# Reading the interface of a minibinder against a DUF523 protein

Target, a bacterial DUF523 domain-containing protein: MEKVLVSACFLGNPVRYNGTDLNVAEKVDTQAQAILDSWAKEGRIVSICPEVSGGLPTPRPPAELQLDGRVVDDTGEDVSSEFLKGAENALALCQRFNIKVAVLTESSPSCGSTLIYDGSFSNTKIPGKGITAKLLSENGIKVFSQFSLEEARAFLEKLEA

Starting minibinder, 63 residues: SLMYRMRDYHYPKIDEANTDLGKEVKARLEKIVDMYEKGEEDDEDLEEQFFSVAQQFVDFFLN

Predicted structure:
């Protein structure tokens, strides 16, 4: 049975930078909730918050990926090593459980699968991958966002067919 | 607007796939465009949702 890596904030854990969980129920339709519930009942879910796993507190200042590859928070602190450690921890979980599919938070400097903030702290999003999403993708793991649970399920089903 | 530029960019690619999954994805994107036109949510949140779903489909299911 294929396991799936899921960001801890989708599971109601208050681990986002501002001390909240992702408000998935307000933005996620009934089908997306049913998918998560089914995966939980089947024992498929392996969860992680890469930023917390990498040593960052909750709450914490927001951070953005910089053009030079560093990750810097809005107070000016370089948090690249914590982000990298979190990404490595996520990859280690994928290797341990033979995980090929992940569902992570979009537009996050760690987890964004198609979008990141541009490093200017001006609320500007650009195409790109977060540190964890990039590392997992480079290692053959398909990273979906919270908006694409149906597609993630479809991909998982193809793997088990 | 950015929403309509994304639609014009992504819809031809999704239509070219001509798959049941692509049709389901496009139906969900149409709902996002409808919410945008009605002003039901923040424009930037809807643009994020649109791009994430549409771009991921192109990346993973078109090629």
């Amino acid at each position: 049975m294929e396991k799936v890596l899921v960001s801890a904030c989708f599971l109601g854990n208050p681990v986002r930078y501002n001390g909240t969980d992702l408000n998935v129920a307000e933005k996620v339709d009934t089908q997306a909730q049913a998918i998560l519930d089914s995966w939980a009942k089947e024992g498929r879910i392996v969860s992680i918050c890469p930023e917390v796993s990498g040593g960052l507190p909750t709450p914490r200042p927001p951070a953005e990926l910089q053009l030079d590859g560093r990750v810097v928070d809005d107070t000016g602190e370089d948090v690249s090593s914590e982000f990298l450690k979190g990404a490595e921890n996520a990859l280690a979980l994928c290797q341990r459980f033979n995980i090929k599919v992940a569902v992570l938070t979009e537009s996050s400097p760690s987890c964004g699968s198609t979008l990141i903030y541009d490093g200017s702290f001006s609320n500007t999003k650009i195409p790109g991958k977060g540190i964890t999403a990039k590392l997992l993708s480079e290692n053959g793991i398909k990273v979906f966002s919270q908006f694409s649970l149906e597609e993630a399920r479809a991909f998982l089903e193809k793997l088990e067919a | 607007s950015l929403m309509y530029r994304m639609r014009d960019y992504h819809y031809p690619k999704i239509d070219e796939a001509n798959t049941d999954l692509g049709k389901e994805v496009k139906a969900r994107l149409e709902k996002i465009v409808d919410m945008y036109e009605k002003g039901e949510e923040d424009d930037e949140d809807l643009e994020e949702q649109f791009f994430s779903v549409a771009q991921q489909f192109v990346d993973f299911f078109l090629n």

The site centres on target loops carrying E106, T114, F147 and S148, with L115, F144 and S145 on nearby strands and the acidic E150 and E151 on a helix. The binder lays helix 3 across the loops and strands, while its helix 2 faces the acidic pair.

All structures and binding effects here are computed predictions, not measurements. Each candidate is made from, and compared with, the template, meaning the best design so far.

## The contact faces of helices 2 and 3

Q: Comment on whether V25->A + F51->L + D59->Y favours or disfavours binding to the target.

A: It strongly disfavours predicted binding, and no reliable pose emerges. In the template, binder V25 rests against target E151, binder F51 covers target T114, L115 and P127, and binder D59 has no steady partner. Smaller side chains at 25 and 51 may give up useful packing, but the mutations cannot be judged separately.

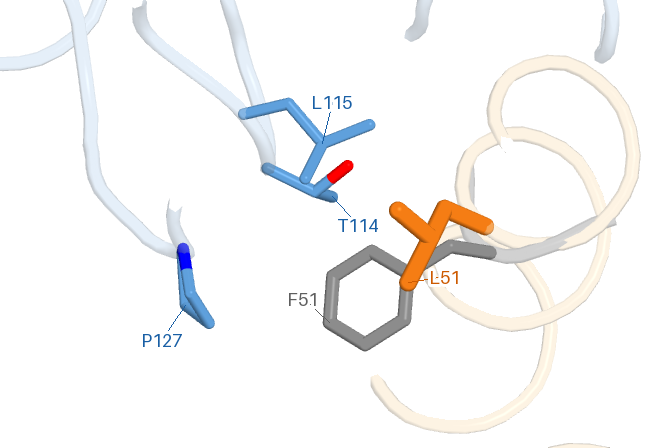
F51->L overlaid on the template's pose, with the old side chain gray, the new one orange, and target T114, L115 and P127 blue. Dashes in these pictures mark polar contacts in a single prediction; the text counts only contacts that most of the models share.

Q: Tell me whether R28->A + E48->Y + S52->N affects how the binder binds the target.

A: It seems to: predicted binding weakens sharply, and the binder cannot be placed with confidence. In the template, R28 forms salt bridges with target E150 and E151, E48 pairs with target K125 and hydrogen-bonds to S107, and S52 hydrogen-bonds to target E106 and S145. Disturbing any of these polar links could be responsible.

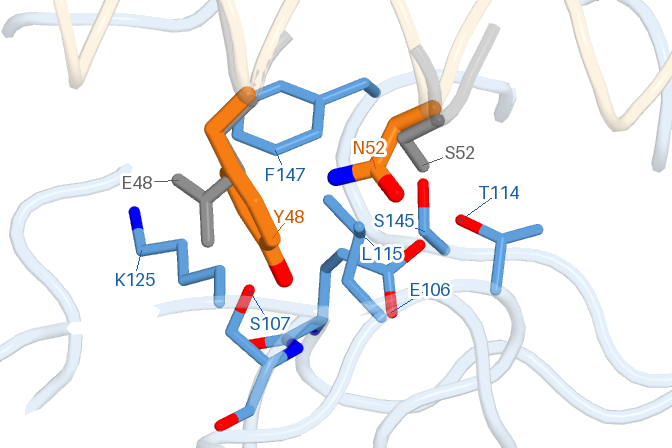
E48->Y and S52->N overlaid on the template's pose, near target E106, S107, K125 and S145.

Q: Is binding to the target worse or better with L21->Y + V53->I?

A: Neither; predicted binding is about unchanged, so the template stays. Binder Y21 keeps leucine's packing against target E151 and A154 and adds hydrogen bonding to E151, while binder V25 loses touch with that residue. Binder I53 meets target F147 as valine does. The added hydrogen bonding brings no evident net benefit.

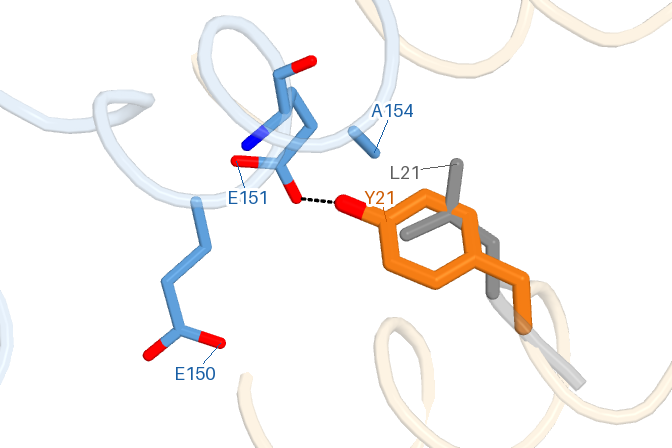
L21->Y beside target E150, E151 and A154.

Q: Does S52->N alone bring about stronger binding than that of the template?

A: No, modelled binding weakens greatly, leaving no trustworthy pose. The binder's serine hydrogen-bonds to target E106 and S145. Asparagine is also polar, but its larger amide probably cannot fit where the small hydroxyl sits.

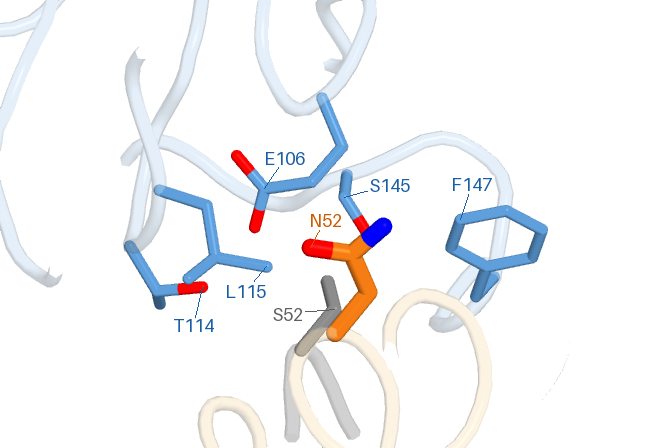
S52->N overlaid on the template's pose, near target E106, S145 and F147.

## Helix 3 and the loop leading into it

Q: Does the Q49->M variant lose affinity for the target?

A: No, it gains a great deal of predicted affinity and becomes the template. Binder Q49 touches only target F147, whereas methionine also reaches target V24, A25 and V28. A flexible, nonpolar side chain plausibly suits this greasy patch better than an amide. On helix 2, binder R28 and I32 now meet target V28, and binder M35 meets target K27, although R28 lets go of target E150.

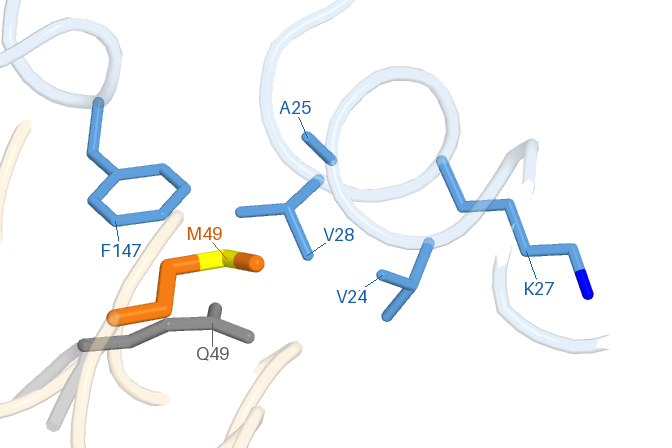
Q49->M among target V24, A25, V28 and F147.

Q: Comment on whether E41->G + E44->D + V53->I favours or disfavours binding.

A: It favours predicted binding, and all three mutations are carried forward. Binder G41 gives up a salt bridge to target K27 and only grazes V24, but binder E40 takes over the bridge. The shorter D44 loses the hydrogen bond to target N123, and binder I53 stays against target F147. These contacts do not readily explain the gain.

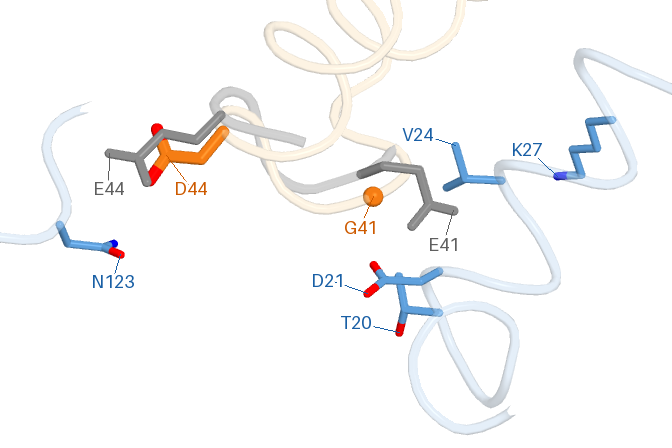
E41->G and E44->D near target V24, K27 and N123.

Q: Tell me whether D42->L + Q56->H affects binding.

A: It seems to: modelled binding improves, and both mutations join the template. Binder position 42 has no lasting target contact before or after. Binder H56 keeps glutamine's hydrogen bonds to target S113, S148 and the V143 backbone, drops the one to the S145 backbone, and adds packing against S145 and S148. Binder R28 also regains target E150. The ring may fill this polar niche more snugly, though neither mutation is tested alone.

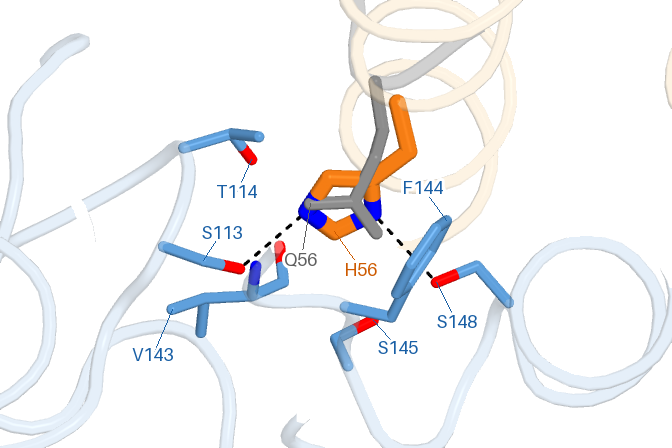
Q56->H among target S113, V143, S145 and S148.

## The binder's C-terminal end

Q: Is binding worse or better with F51->Y + H56->Q + F60->N?

A: Worse, by prediction. Binder Y51 retains phenylalanine's partners, but Q56 lacks histidine's hydrogen bonds to target S113 and V143. Binder N60 gains hydrogen bonds to target K142 and V143 while losing contact with F155. Removing the rings at 56 and 60 may cost more than the new polar contacts repay.

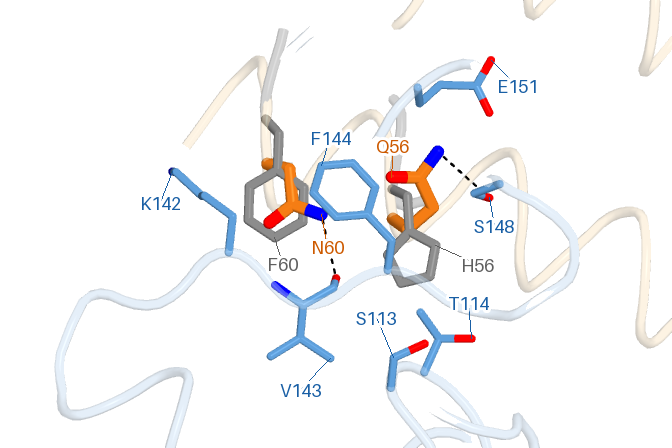
H56->Q and F60->N near target S113, K142, V143 and F144.

Q: Does D45->S + I53->V + F61->Y bring about stronger binding than that of the template?

A: No; computed binding roughly matches the template, which is kept. Binder S45 loses contact with target T20, and V53 still meets target F147. Binder Y61 keeps packing against target F155 but trades its packing on F144, E151 and A154 for hydrogen bonds to the E151 and F155 backbone. The effects may be small or may cancel.

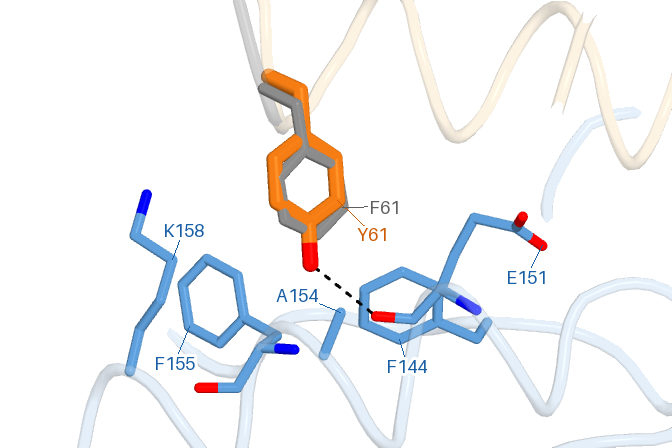
F61->Y beside target F144, E151, A154 and F155.

Q: Does the H56->E variant lose affinity for the target?

A: Yes, much predicted affinity is lost. Glutamate still hydrogen-bonds to target S113 and S148, but it brings a negative charge close to target E106. Repulsion is a likely cause, since glutamine, similar in shape but neutral, is tolerated here in earlier templates.

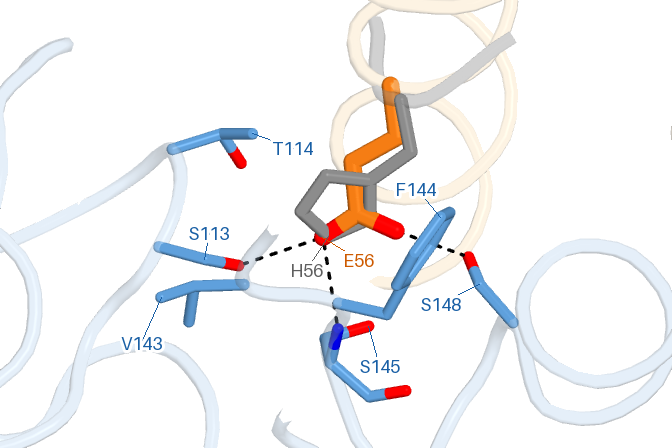
H56->E among target S113, T114, S145 and S148.

## Around target F147 and the acidic pair

Q: Comment on whether R28->A + M35->Q favours or disfavours binding.

A: It heavily disfavours modelled binding, with no dependable pose. Alanine cannot reproduce binder R28's salt bridges to target E150 and E151. Glutamine puts a polar group where binder M35 lies against target V24, K27 and V28. Either change could contribute.

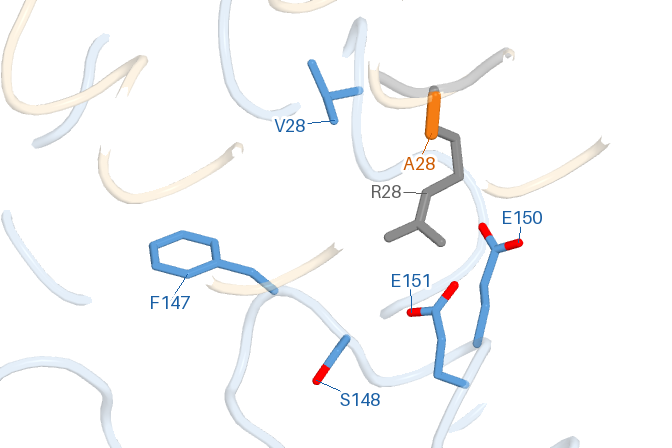
R28->A overlaid on the template's pose, near target F147, E150 and E151.

Q: Tell me whether M49->E + S52->E affects binding.

A: It seems to: predicted binding weakens severely, and the binder's placement becomes uncertain. In the template, M49 sits against target V28 and F147, and S52 hydrogen-bonds to target E106 and S145. That arrangement would now put one carboxylate on a nonpolar patch and another beside an acid, both probably unfavourable.

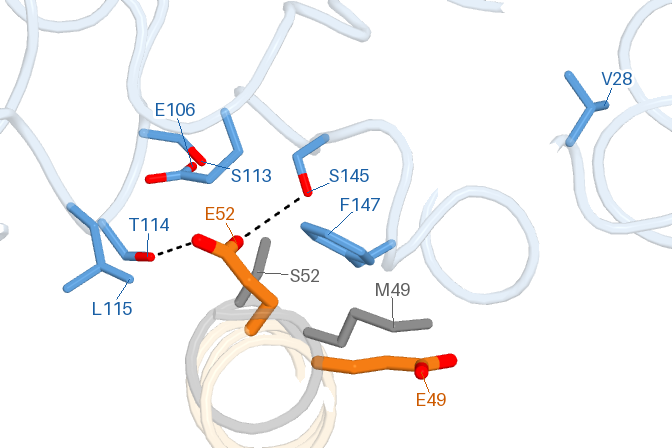
M49->E and S52->E near target V28, E106, S145 and F147.

Q: Is binding worse or better with R28->L?

A: Far worse in the prediction, which yields no convincing pose. This candidate isolates binder R28. Leucine offers nonpolar bulk but can neither pair with target E150 and E151 nor hydrogen-bond to the F147 backbone, suggesting that this position needs reach and positive charge.

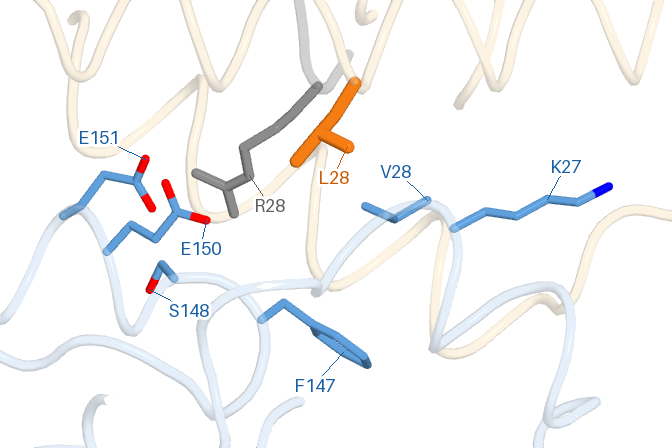
R28->L overlaid on the template's pose, near target F147, E150 and E151.

Q: Does I53->V alone bring about stronger binding than that of the template?

A: No; expected binding is about the same, and the template keeps I53. Both side chains rest against target F147. Binder R28 loses its hydrogen bond to that residue's backbone at no clear cost. The tie suggests that the earlier gain involving V53->I owes more to E41->G, E44->D or both.

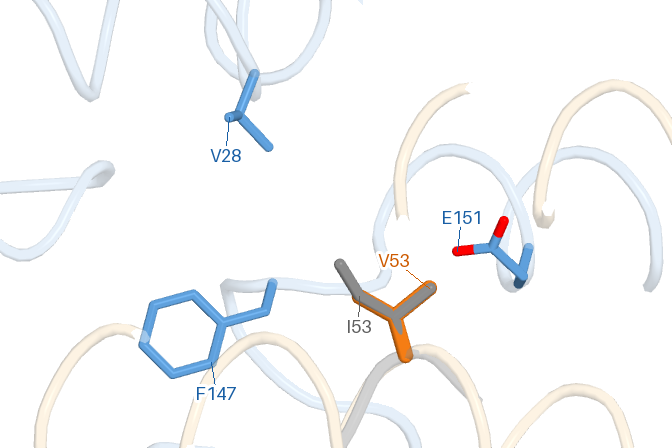
I53->V beside target V28, F147 and E151.

Q: Does the R28->N + M35->W + Q55->L variant lose affinity?

A: Yes, predicted affinity falls steeply, and no reliable complex emerges. Binder N28 lacks the charge to pair with target E150 and E151. Binder W35 may crowd target V24, K27 and V28, while L55 replaces a glutamine lying against target T114. Losing arginine could suffice, so the other mutations remain hard to judge.

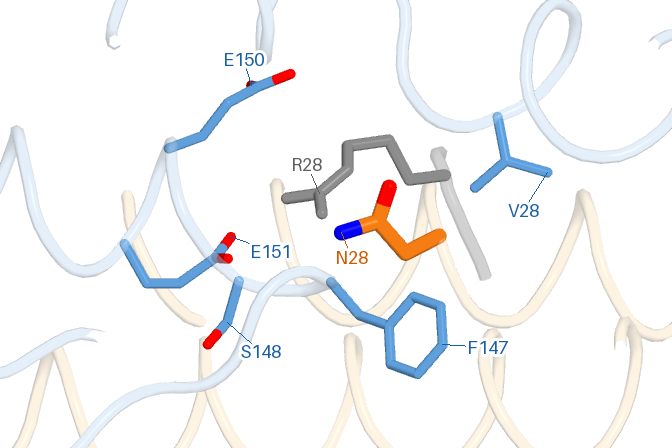
R28->N overlaid on the template's pose, near target F147, E150 and E151.

## Across the target's central loops

Q: Comment on whether R28->K + I32->K + E48->L favours or disfavours binding.

A: It disfavours computed binding. Binder K28 preserves the salt bridges to target E150 and E151, which may be why a pose survives. However, binder K32 loses the contact with target V28, and binder M35 and E40 part from target K27. Binder L48 still packs against target L115 and F147 but forfeits the polar links to S107 and K125. The cost cannot be assigned to one mutation.

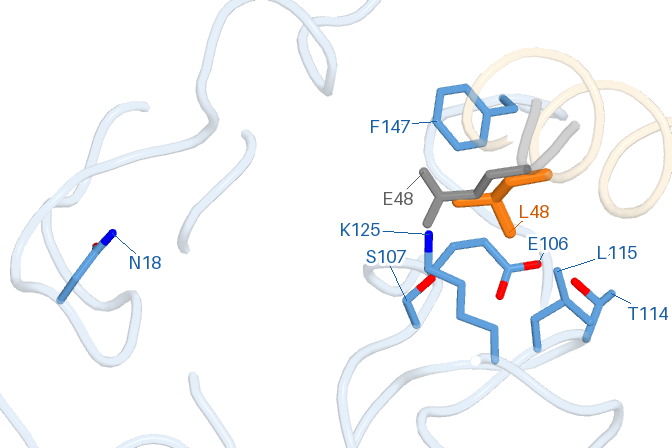
E48->L among target S107, L115, K125 and F147.

Q: Tell me whether K31->Y + H56->Y affects binding.

A: It seems to: modelled binding weakens drastically, without a credible pose. In the template, K31 only brushes target K27, whereas H56 is hydrogen-bonded among target S113, V143 and S148. Tyrosine may be too large for that niche, though an effect from position 31 cannot be excluded.

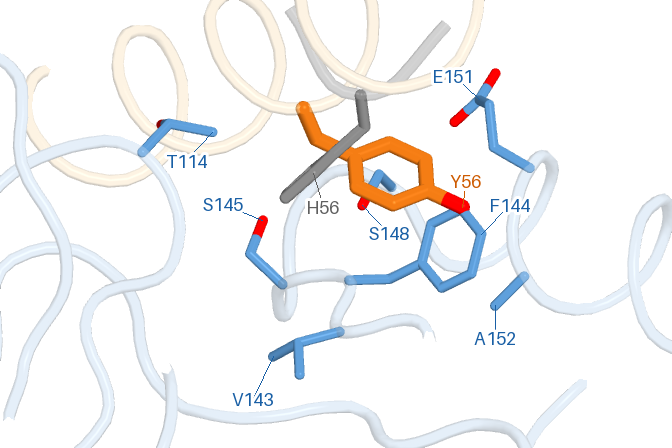
H56->Y overlaid on the template's pose, near target V143, F144, S145 and S148.

Q: Is binding worse or better with S52->V?

A: Much worse, as predicted. Valine still touches target E106 and F147 but has no hydroxyl to hydrogen-bond with E106 and S145. Binder F51 also slips off target P127. Together with the asparagine result, this suggests that position 52 needs both small size and a hydrogen-bonding group.

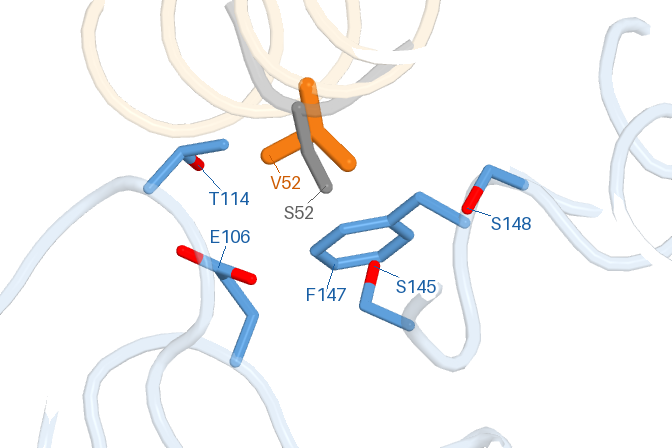
S52->V beside target E106, S145 and F147.

## What the target wants from a binder

The best design of the series carries E41->G + D42->L + E44->D + Q49->M + V53->I + Q56->H and is predicted to bind far better than the starting design.

Its sequence: SLMYRMRDYHYPKIDEANTDLGKEVKARLEKIVDMYEKGEGLDDDLEEMFFSIAQHFVDFFLN

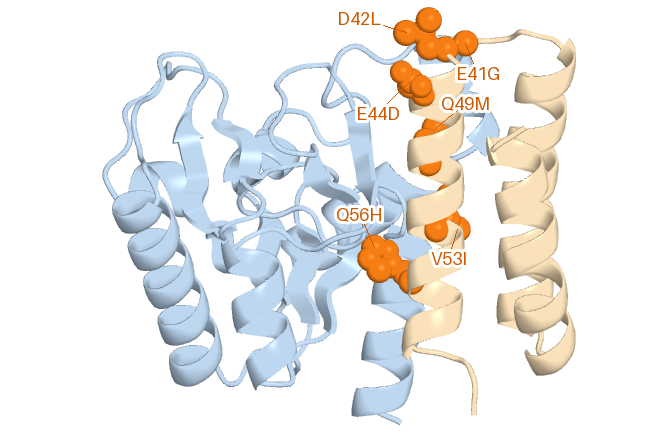
The whole final complex, with the target pale blue, the binder pale orange, and side chains that differ from the start as orange spheres.

The predictions favour an interface carried by binder positions 28, 49, 52 and 56. Position 28 calls for a long, positive side chain, arginine in the best design, facing target E150 and E151. Position 49 suits a flexible, nonpolar methionine between target V28 and F147. Position 52 wants serine's small hydroxyl beside target E106 and S145, and position 56 a compact hydrogen-bonding residue such as histidine beside target S113 and S148.

With less certainty, because they change only in combinations, the predictions favour keeping binder E48 for target S107 and K125, nonpolar I32 and M35 against target V28, and aromatic rings at binder positions 51 and 60. Binder position 53 accepts valine or isoleucine, and positions 21 and 61 appear to tolerate tyrosine.

The binder changes to avoid, according to the predictions, are removing the positive charge at 28, putting a larger or nonpolar residue at 52, and placing an acid at 56, near target E106. An acid at 49 and a bulky tyrosine at 56 are probably poor choices too.